A single tryptophan stood out at this site on a FAS1-like dehydratase domain-containing protein from Bacillaceae. It sat in a helix among hydrophobic side chains and a histidine, with a polar loop just beyond.

Target sequence: MTQLLEGRRSEVVDITVTEQMVRDYLEVIGADMEQLHIPVTMPFIFWHKLETPWLHNAGTLVHGEQAFMTHVPLSIGSTYQCHVEVKRARTKGSMQFLEHVLEVKDGDQLMCESISTIIVIGGGSK

Starting nanobody, numbered sequentially along the chain: QVQLVESVGGLVQPGDSLRLSCAASGPIFFIYPMAWFRQVPGKEREFVSHISFDGETNYADSVEGRFTISRDSAKRTVYLQMNTLAPEDTAAYYCAAKFPGQRDYRDPSYYNSWGQGTLVTVSS

Structure prediction before any mutation:
């Protein structure tokens, strides 16, 4: 089970970063809205538009570590190609540690990444 | 880990209103889709209402027009306003959060975090 999950990835979805999307995110995190900007943490929410069926009924899910990498800042009004992939999977006892990387791309250029470790408890392999 | 705590429910009369709240704590809870489910003993958990991160709302047919789900992100709280309550609304109400990447919001198996439930009783 754990080794089979490494390399699982979603379909690529085009996501447009609208001004309203940024305003909604800033409000949710309680940030200052006087100067509209895209926070480095925002790419995580793009996961709402993606499908990760390997997490359905996988056991108890815990959101572990969360990190963000920005290589090129995103622009409001631009459309990006986004997907999420399990880059690394490891097992420790009854827990599986699945490193999910959500990549935001403009063509061939990687703009930024949201790196989420999801811990699955009780989802042993057969 | 997201932790969810529902407000105290209550005993009300038919036609009354009641507002439930669900306070969330833990990392990044505010970006998770949230829902309310209810359960009558001996029956399966029933979908009531859902709110997505971007504020889209969905309702079960049996409650549409009477119940309203809303969110106050600053308070990290989701609400269920229940108007025109009837005896058929008597149930334990649960708030729930699901991890992103599962778009089906009606099936409780997609929800990864659950409150302990709160009883709402509508007397006849």
């Amino acid at each position: 089970m754990t080794q089979l999950l490494e390399g699982r990835r979603s379909e690529v979805v085009d996501i447009t970063v609208t001004e309203q999307m940024v305003r909604d995110y800033l409000e949710v995190i309680g940030a200052d809205m006087e100067q509209l900007h895209i926070p480095v943490t925002m790419p995580f929410i793009f996961w709402h538009k993606l499908e990760t069926p390997w997490l359905h009924n996988a056991g108890t899910l815990v959101h572990g570590e969360q990190a963000f990498m920005t290589h090129v800042p995103l622009s409001i009004g631009s459309t990006y190609q986004c997907h999420v992939e399990v880059k690394r999977a490891r097992t420790k006892g009854s827990m599986q540690f699945l490193e999910h990387v959500l990549e935001v791309k403009d063509g061939d250029q990687l703009m930024c990444e949201s790196i989420s470790t999801i811990i699955v408890i009780g989802g042993g392999s057969k | 880990q997201v932790q969810l705590v529902e407000s105290v429910g209550g005993l009300v009369q038919p036609g009354d209103s009641l507002r439930l709240s669900c306070a969330a704590s833990g990392p990044i809870f505010f970006i998770y889709p949230m829902a309310w489910f209810r359960q009558v003993p001996g029956k399966e958990r029933e979908f009531v209402s859902h709110i997505s991160f971007d504020g889209e709302t969905n309702y079960a047919d049996s409650v549409e027009g009477r119940f309203t789900i809303s969110r106050d992100s600053a308070k990290r709280t989701v609400y269920l306003q229940m108007n025109t309550l009837a005896p058929e609304d008597t149930a334990a109400y649960y708030c729930a959060a699901k991890f992103p990447g599962q778009r089906d919001y009606r099936d409780p198996s997609y929800y990864n975090s659950w409150g302990q439930g709160t009883l709402v009783t509508v007397s006849s």

All complexes were modeled, and all binding outcomes were predicted from those models, not measured. The starting design served as the reference until a candidate improved on it.

## Candidate 1

The binder was changed by I31→N + P33→G + G101→L + Y110→W, and predicted binding was impaired. No reliable pose emerged. In the reference, binder I31, P33 and Y110 had rested on target I45, H48 and H56, respectively, while G101 made backbone hydrogen bonds with target W47 and T52. A leucine may have crowded that close approach.

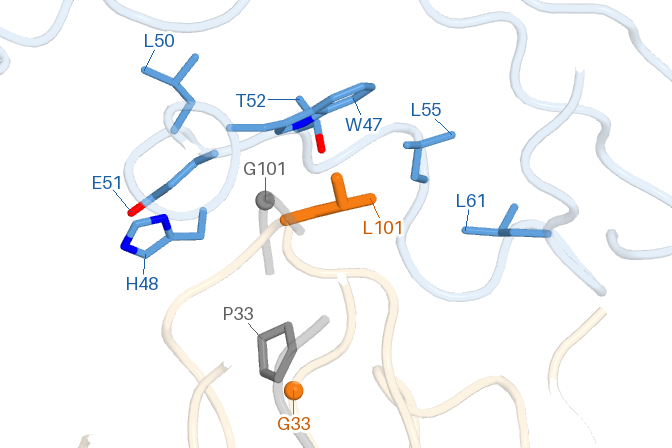
G101→L and P33→G near target W47, H48 and T52, with old side chains gray, new ones orange and target residues blue. Throughout, dashed lines are the polar contacts of just the one model drawn; the description keeps to bonds found in a majority of the models.

## Candidate 2

According to the prediction, Y32→P + P100→N + G101→S + N112→Q made the binder far worse at holding the target. The model could not place it confidently. Binder P100 had packed against target F44, W47 and H48, and N112 against target L61. Altering P100 and G101 together may have disturbed the shape of CDR3.

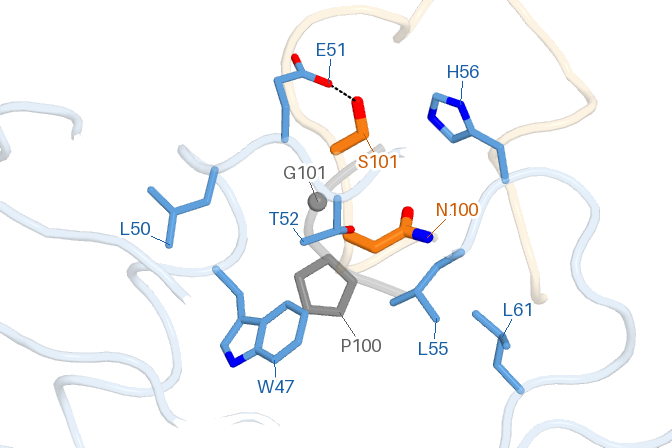
P100→N and G101→S near target W47, T52 and L55.

## Candidate 3

With I31→V + R103→Q, predicted binding was essentially unaffected. The pose shifted, and binder V31 kept the contacts with target I45 and H48 while reaching Y25 and F44. Neutral glutamine gave up the binder's salt bridge to target E51. The added hydrophobic packing may have offset that loss.

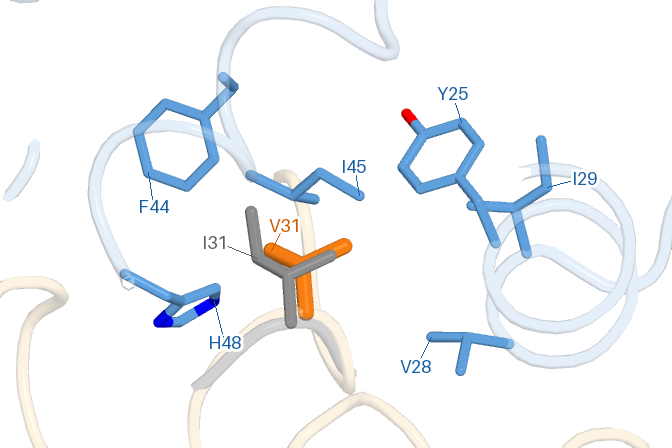
I31→V among target Y25, F44, I45 and H48.

## Candidate 4

The changes P33→T + S109→H had no net effect on predicted binding. Binder T33 only grazed target H48, where proline had packed, and H109 lost serine's hydrogen bond to target H56. Neither contact appeared essential in this pose.

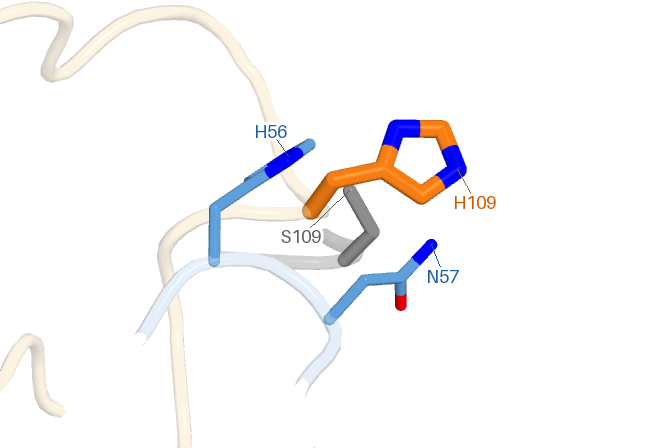
S109→H beside target H56 and N57.

## Candidate 5

According to the prediction, Y32→R + P33→V weakened the binder's hold, and the pose became uncertain. Binder Y32 had only brushed target H48 and H63, while P33 lay against H48. Since threonine had been tolerated at binder position 33, losing proline was an incomplete explanation.

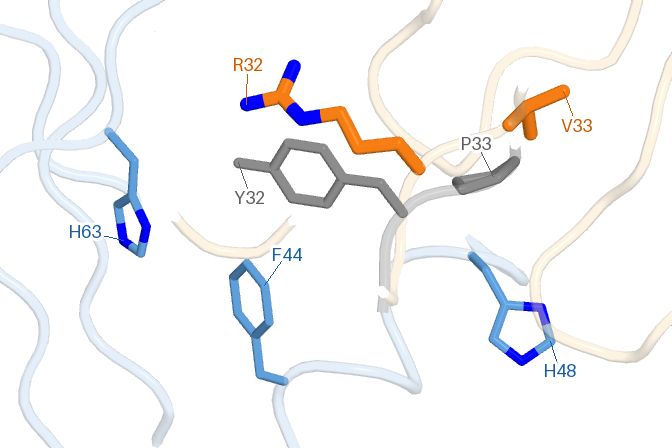
Y32→R and P33→V near target F44, H48 and H63.

## Candidate 6

Here Y32→A + D104→N was examined. Predicted binding was enhanced, and this became the reference. Binder A32 hardly met target H48, and position 104 had no stable contact before or after.

The differences lay elsewhere. Binder F53 gained packing against target M21 and K49, and D54 formed a salt bridge with K49. Binder F99 left target W47 and H63, and N112 left target L61. Removing a bulky ring or a negative charge may have let CDR2 settle closer.

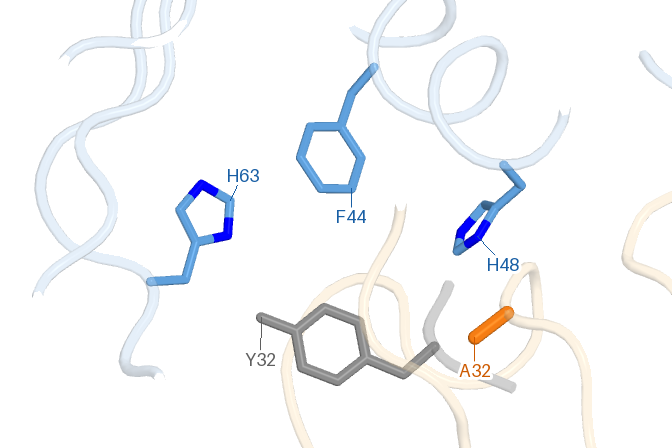
Y32→A near target F44, H48 and H63.

## Candidate 7

The binder was changed by I31→M + D54→S, which impaired predicted binding. Binder M31 added target I45 to isoleucine's contacts with Y25 and V28. Uncharged S54, however, could not keep the salt bridge to target K49, and binder F53 came off target M21. The extra packing apparently did not compensate.

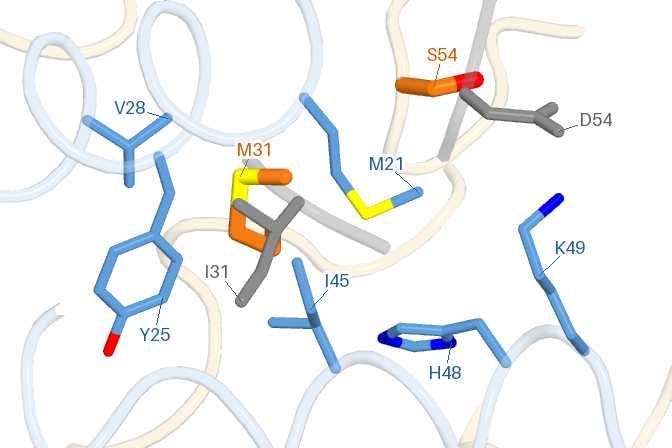
I31→M and D54→S near target Y25, V28, I45 and K49.

## Candidate 8

According to the prediction, F30→R + S109→A made the binder much worse at holding the target. Binder F30 had skimmed target V28, whereas R30 lay against target F44 and hydrogen-bonded to H63. The hydrogen bonds from binder S109 to target H56 and from Q102 to target T52 disappeared. Placing a charge against a hydrophobic ring may also have been costly.

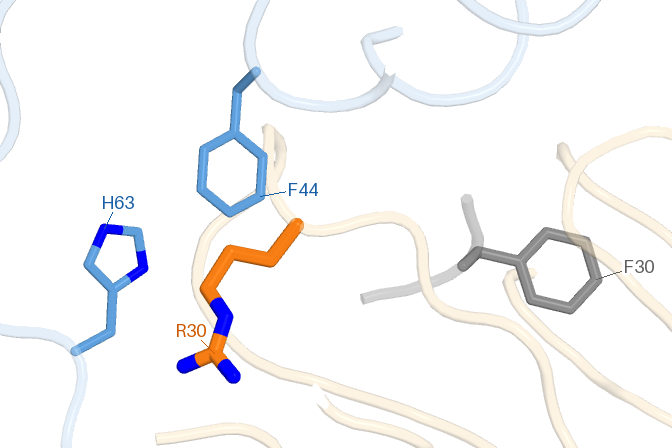
F30→R beside target F44 and H63, with the old binder laid onto the new pose.

## Candidate 9

With I31→M + Q102→N, predicted binding was diminished. Binder M31 again spread farther than isoleucine, reaching target D24 and I45. The shorter N102 lost glutamine's hydrogen bond to the target T52 backbone and its packing against H56. Binder G101 and S109 also lost hydrogen bonds, suggesting a looser CDR3.

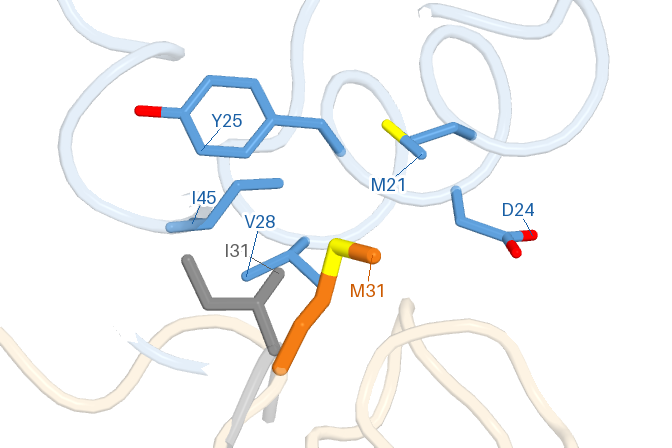
I31→M among target D24, Y25, V28 and I45.

## Candidate 10

The changes I31→L + F53→Y + F99→R + R103→L severely impaired predicted binding. Binder L31 and Y53 largely kept their predecessors' contacts. Binder F99 had nestled against target L55, L61 and I118, but R99 scarcely reached L61, and L103 could not form a salt bridge with target E51. Arginine was probably a poor match for that hydrophobic patch.

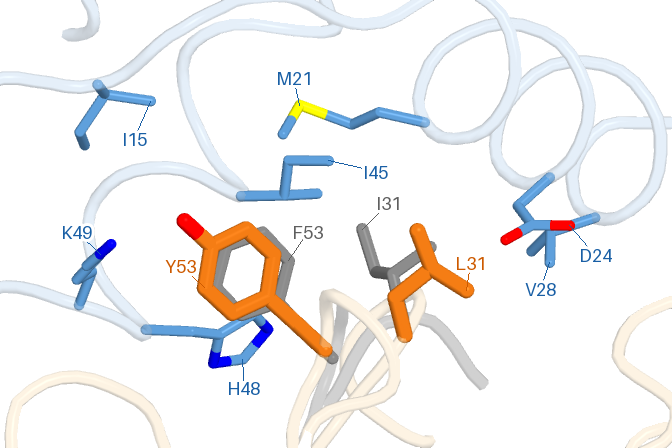
F53→Y and I31→L near target M21, V28, H48 and K49.

## Candidate 11

According to the prediction, Q102→H + Y110→N left the binder's hold about the same. Binder H102 traded a hydrogen bond to the target T52 backbone for one to H56, while N110 lost tyrosine's packing against H56. Binder G101 switched its hydrogen bond from target W47 to H56. These exchanges seemed to balance.

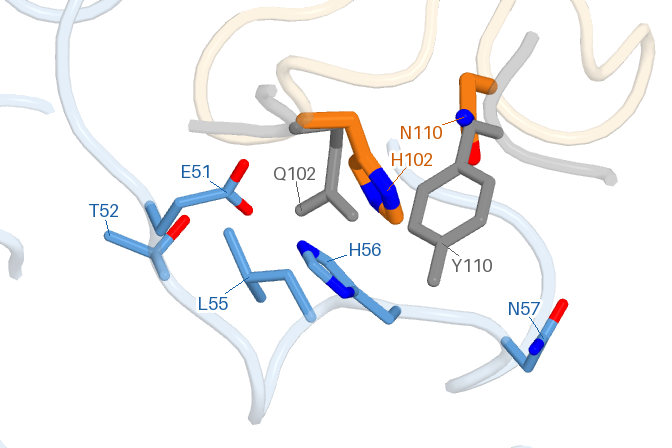
Q102→H and Y110→N near target T52 and H56.

## Candidate 12

Here F30→L + I31→Y + P100→S + Y110→R was examined. Predicted binding was enhanced, and all four changes entered the new reference. The pose shifted. Binder L30 packed against target D24, Y25 and I45, where phenylalanine had made only a glancing contact with V28. Binder Y31 moved from target Y25 and V28 to M21 and D24, hydrogen-bonding to the aspartate.

In CDR3, S100 exchanged proline's packing against target F44, W47 and H48 for a hydrogen bond to T52, and binder F99 now covered F44 and W47. Binder R110 kept the packing against target H56 and added a hydrogen bond. The gain plausibly came from pairing polar groups while keeping hydrophobic surface covered, though no single change could be credited.

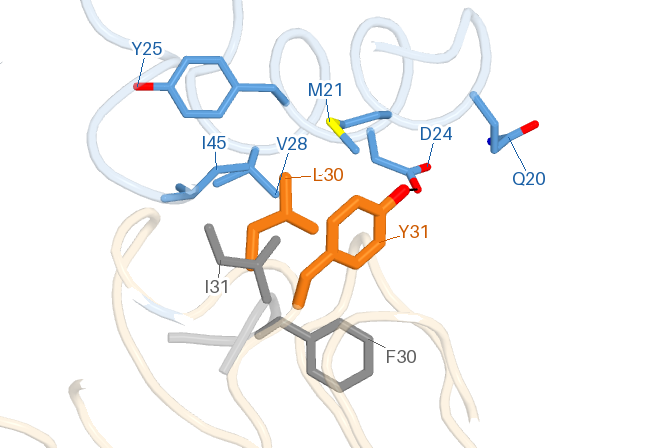
I31→Y and F30→L near target M21, D24, Y25 and I45, with the old binder laid onto the new pose.

## Candidate 13

The binder was changed by F53→I + R103→A, and predicted binding fell sharply. Binder I53 stayed on target H48 and K49 but lost M21. Binder A103 kept a backbone hydrogen bond to target E51, but not arginine's packing there or its salt bridge, which in this reference went to target E11. Both smaller side chains seemed to lack the necessary reach.

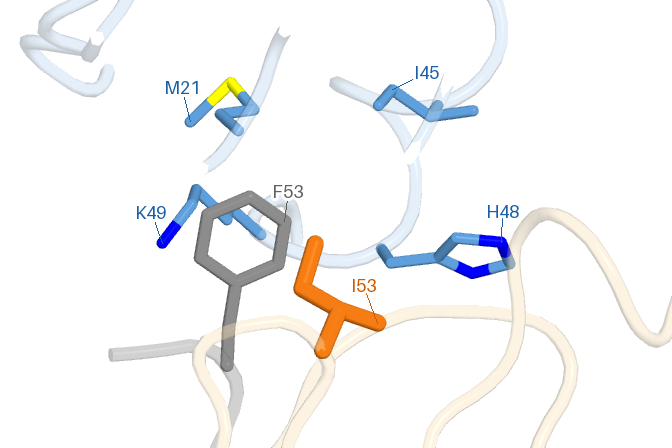
F53→I near target M21, H48 and K49.

## Candidate 14

According to the prediction, F29→V + Y31→H + D54→E + F99→L left the binder with a far weaker hold. Binder position 29 remained peripheral, and E54 preserved the salt bridge to target K49. Binder H31 lost tyrosine's packing and its hydrogen bond to target D24, while L99 no longer packed against target F44 and W47. Those two losses were the likeliest causes.

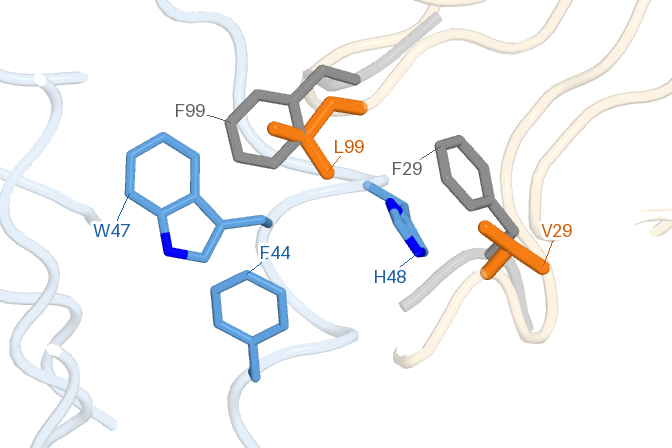
F99→L and F29→V near target F44, W47 and H48.

## Candidate 15

With F99→S + G101→K + R103→Y + S109→L, predicted binding was greatly diminished, and no dependable pose was found. The changes removed the binder's ring from target F44 and W47 and its charge from target E11. They also put a long side chain where binder G101 had paired with the backbone of target H48 and L50. Any of these could have contributed.

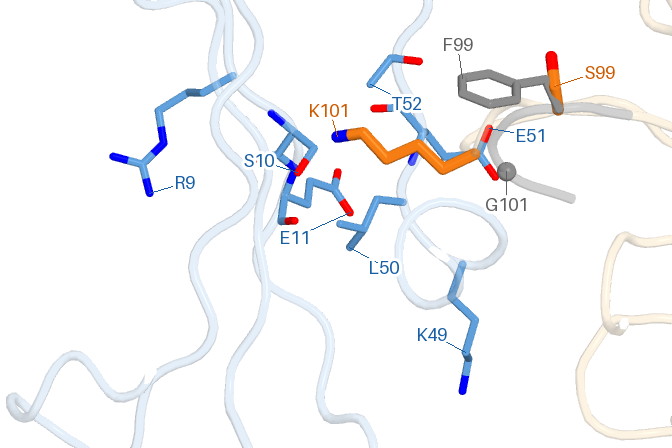
G101→K and F99→S near target E11, K49, L50 and E51, with the variant laid onto the earlier design's pose.

## Candidate 16

The changes L30→W + F99→Q + S100→W + G101→K badly impaired predicted binding and left the pose unresolved. Tryptophans replaced binder L30, which had fitted against target Y25 and I45, and S100, which had hydrogen-bonded to target T52. The added bulk may have been hard to accommodate, and the binder again lacked F99 and G101.

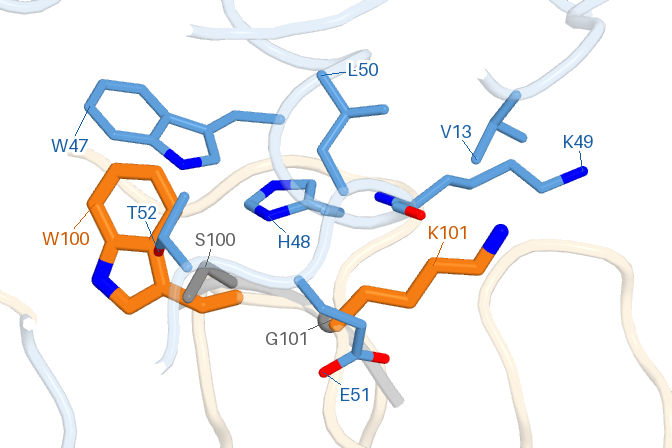
S100→W and G101→K near target W47, H48 and T52, with the variant laid onto the earlier design's pose.

## Candidate 17

According to the prediction, F53→S + G101→S made the binder far worse at holding the target, with no trustworthy pose. Serine could hardly replace the binder's ring across target M21, H48 and K49. Even a small side chain at binder position 101 may have hindered backbone pairing, but the two effects could not be separated.

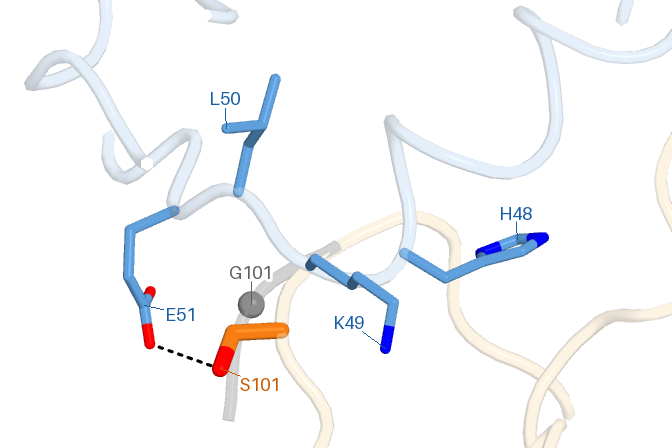
G101→S beside target H48, K49 and L50.

## Candidate 18

Here P33→H + F53→W was examined. Predicted binding was strongly diminished, and the model settled on no clear pose. Binder P33 and F53 had both leaned on target H48, so enlarging them together may have overcrowded it.

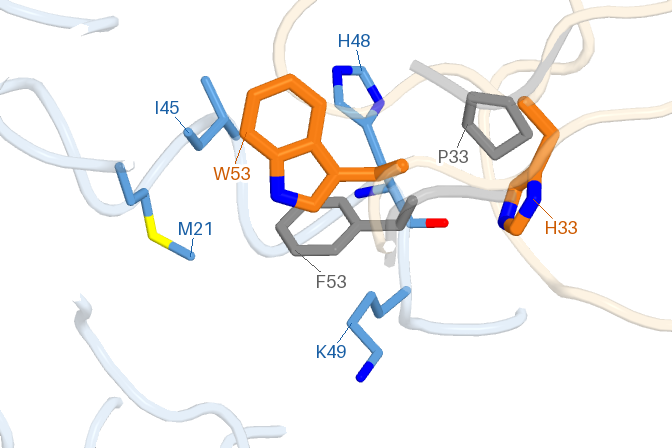
F53→W and P33→H near target M21, H48 and K49, with the variant laid onto the earlier design's pose.

## What the target favored

Candidate 12 was the best design, carrying F30→L + I31→Y + Y32→A + P100→S + D104→N + Y110→R. Its interface was modeled confidently, and its predicted binding was far better than that of the start.

Final sequence: QVQLVESVGGLVQPGDSLRLSCAASGPIFLYAPMAWFRQVPGKEREFVSHISFDGETNYADSVEGRFTISRDSAKRTVYLQMNTLAPEDTAAYYCAAKFSGQRNYRDPSRYNSWGQGTLVTVSS

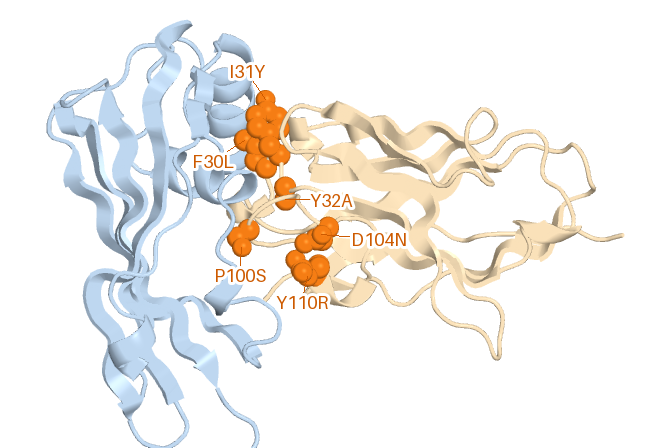
The whole final complex, with the target pale blue, the binder pale orange and side chains that differ from the start as orange spheres.

The predictions favored hydrophobic cover for the target's helices. Binder F99 lay on target F44 and W47, F53 on target M21, H48 and K49, and L30 on target Y25 and I45. Compact binder residues A32 and P33 fitted against target H48. Glycine at binder position 101 paired with the target backbone, and every candidate replacing it lacked a confident pose.

Around that core, the predictions favored matched polar partners: binder Y31 for target D24, D54 for target K49, S100 for target T52, R103 for target E11 and E51, and R110 for target H56. The loop contacts looked more negotiable, since some changes at binder positions 102, 103, 109 and 110 were tolerated in earlier poses.

Because changes always came in groups, each preference remained an inference. The predictions argued most consistently against replacing binder F53, F99 or G101, even with another aromatic at 53. They also disfavored putting charge against the hydrophobic surface, or gaining packing at the cost of established hydrogen bonds and the salt bridge to target K49.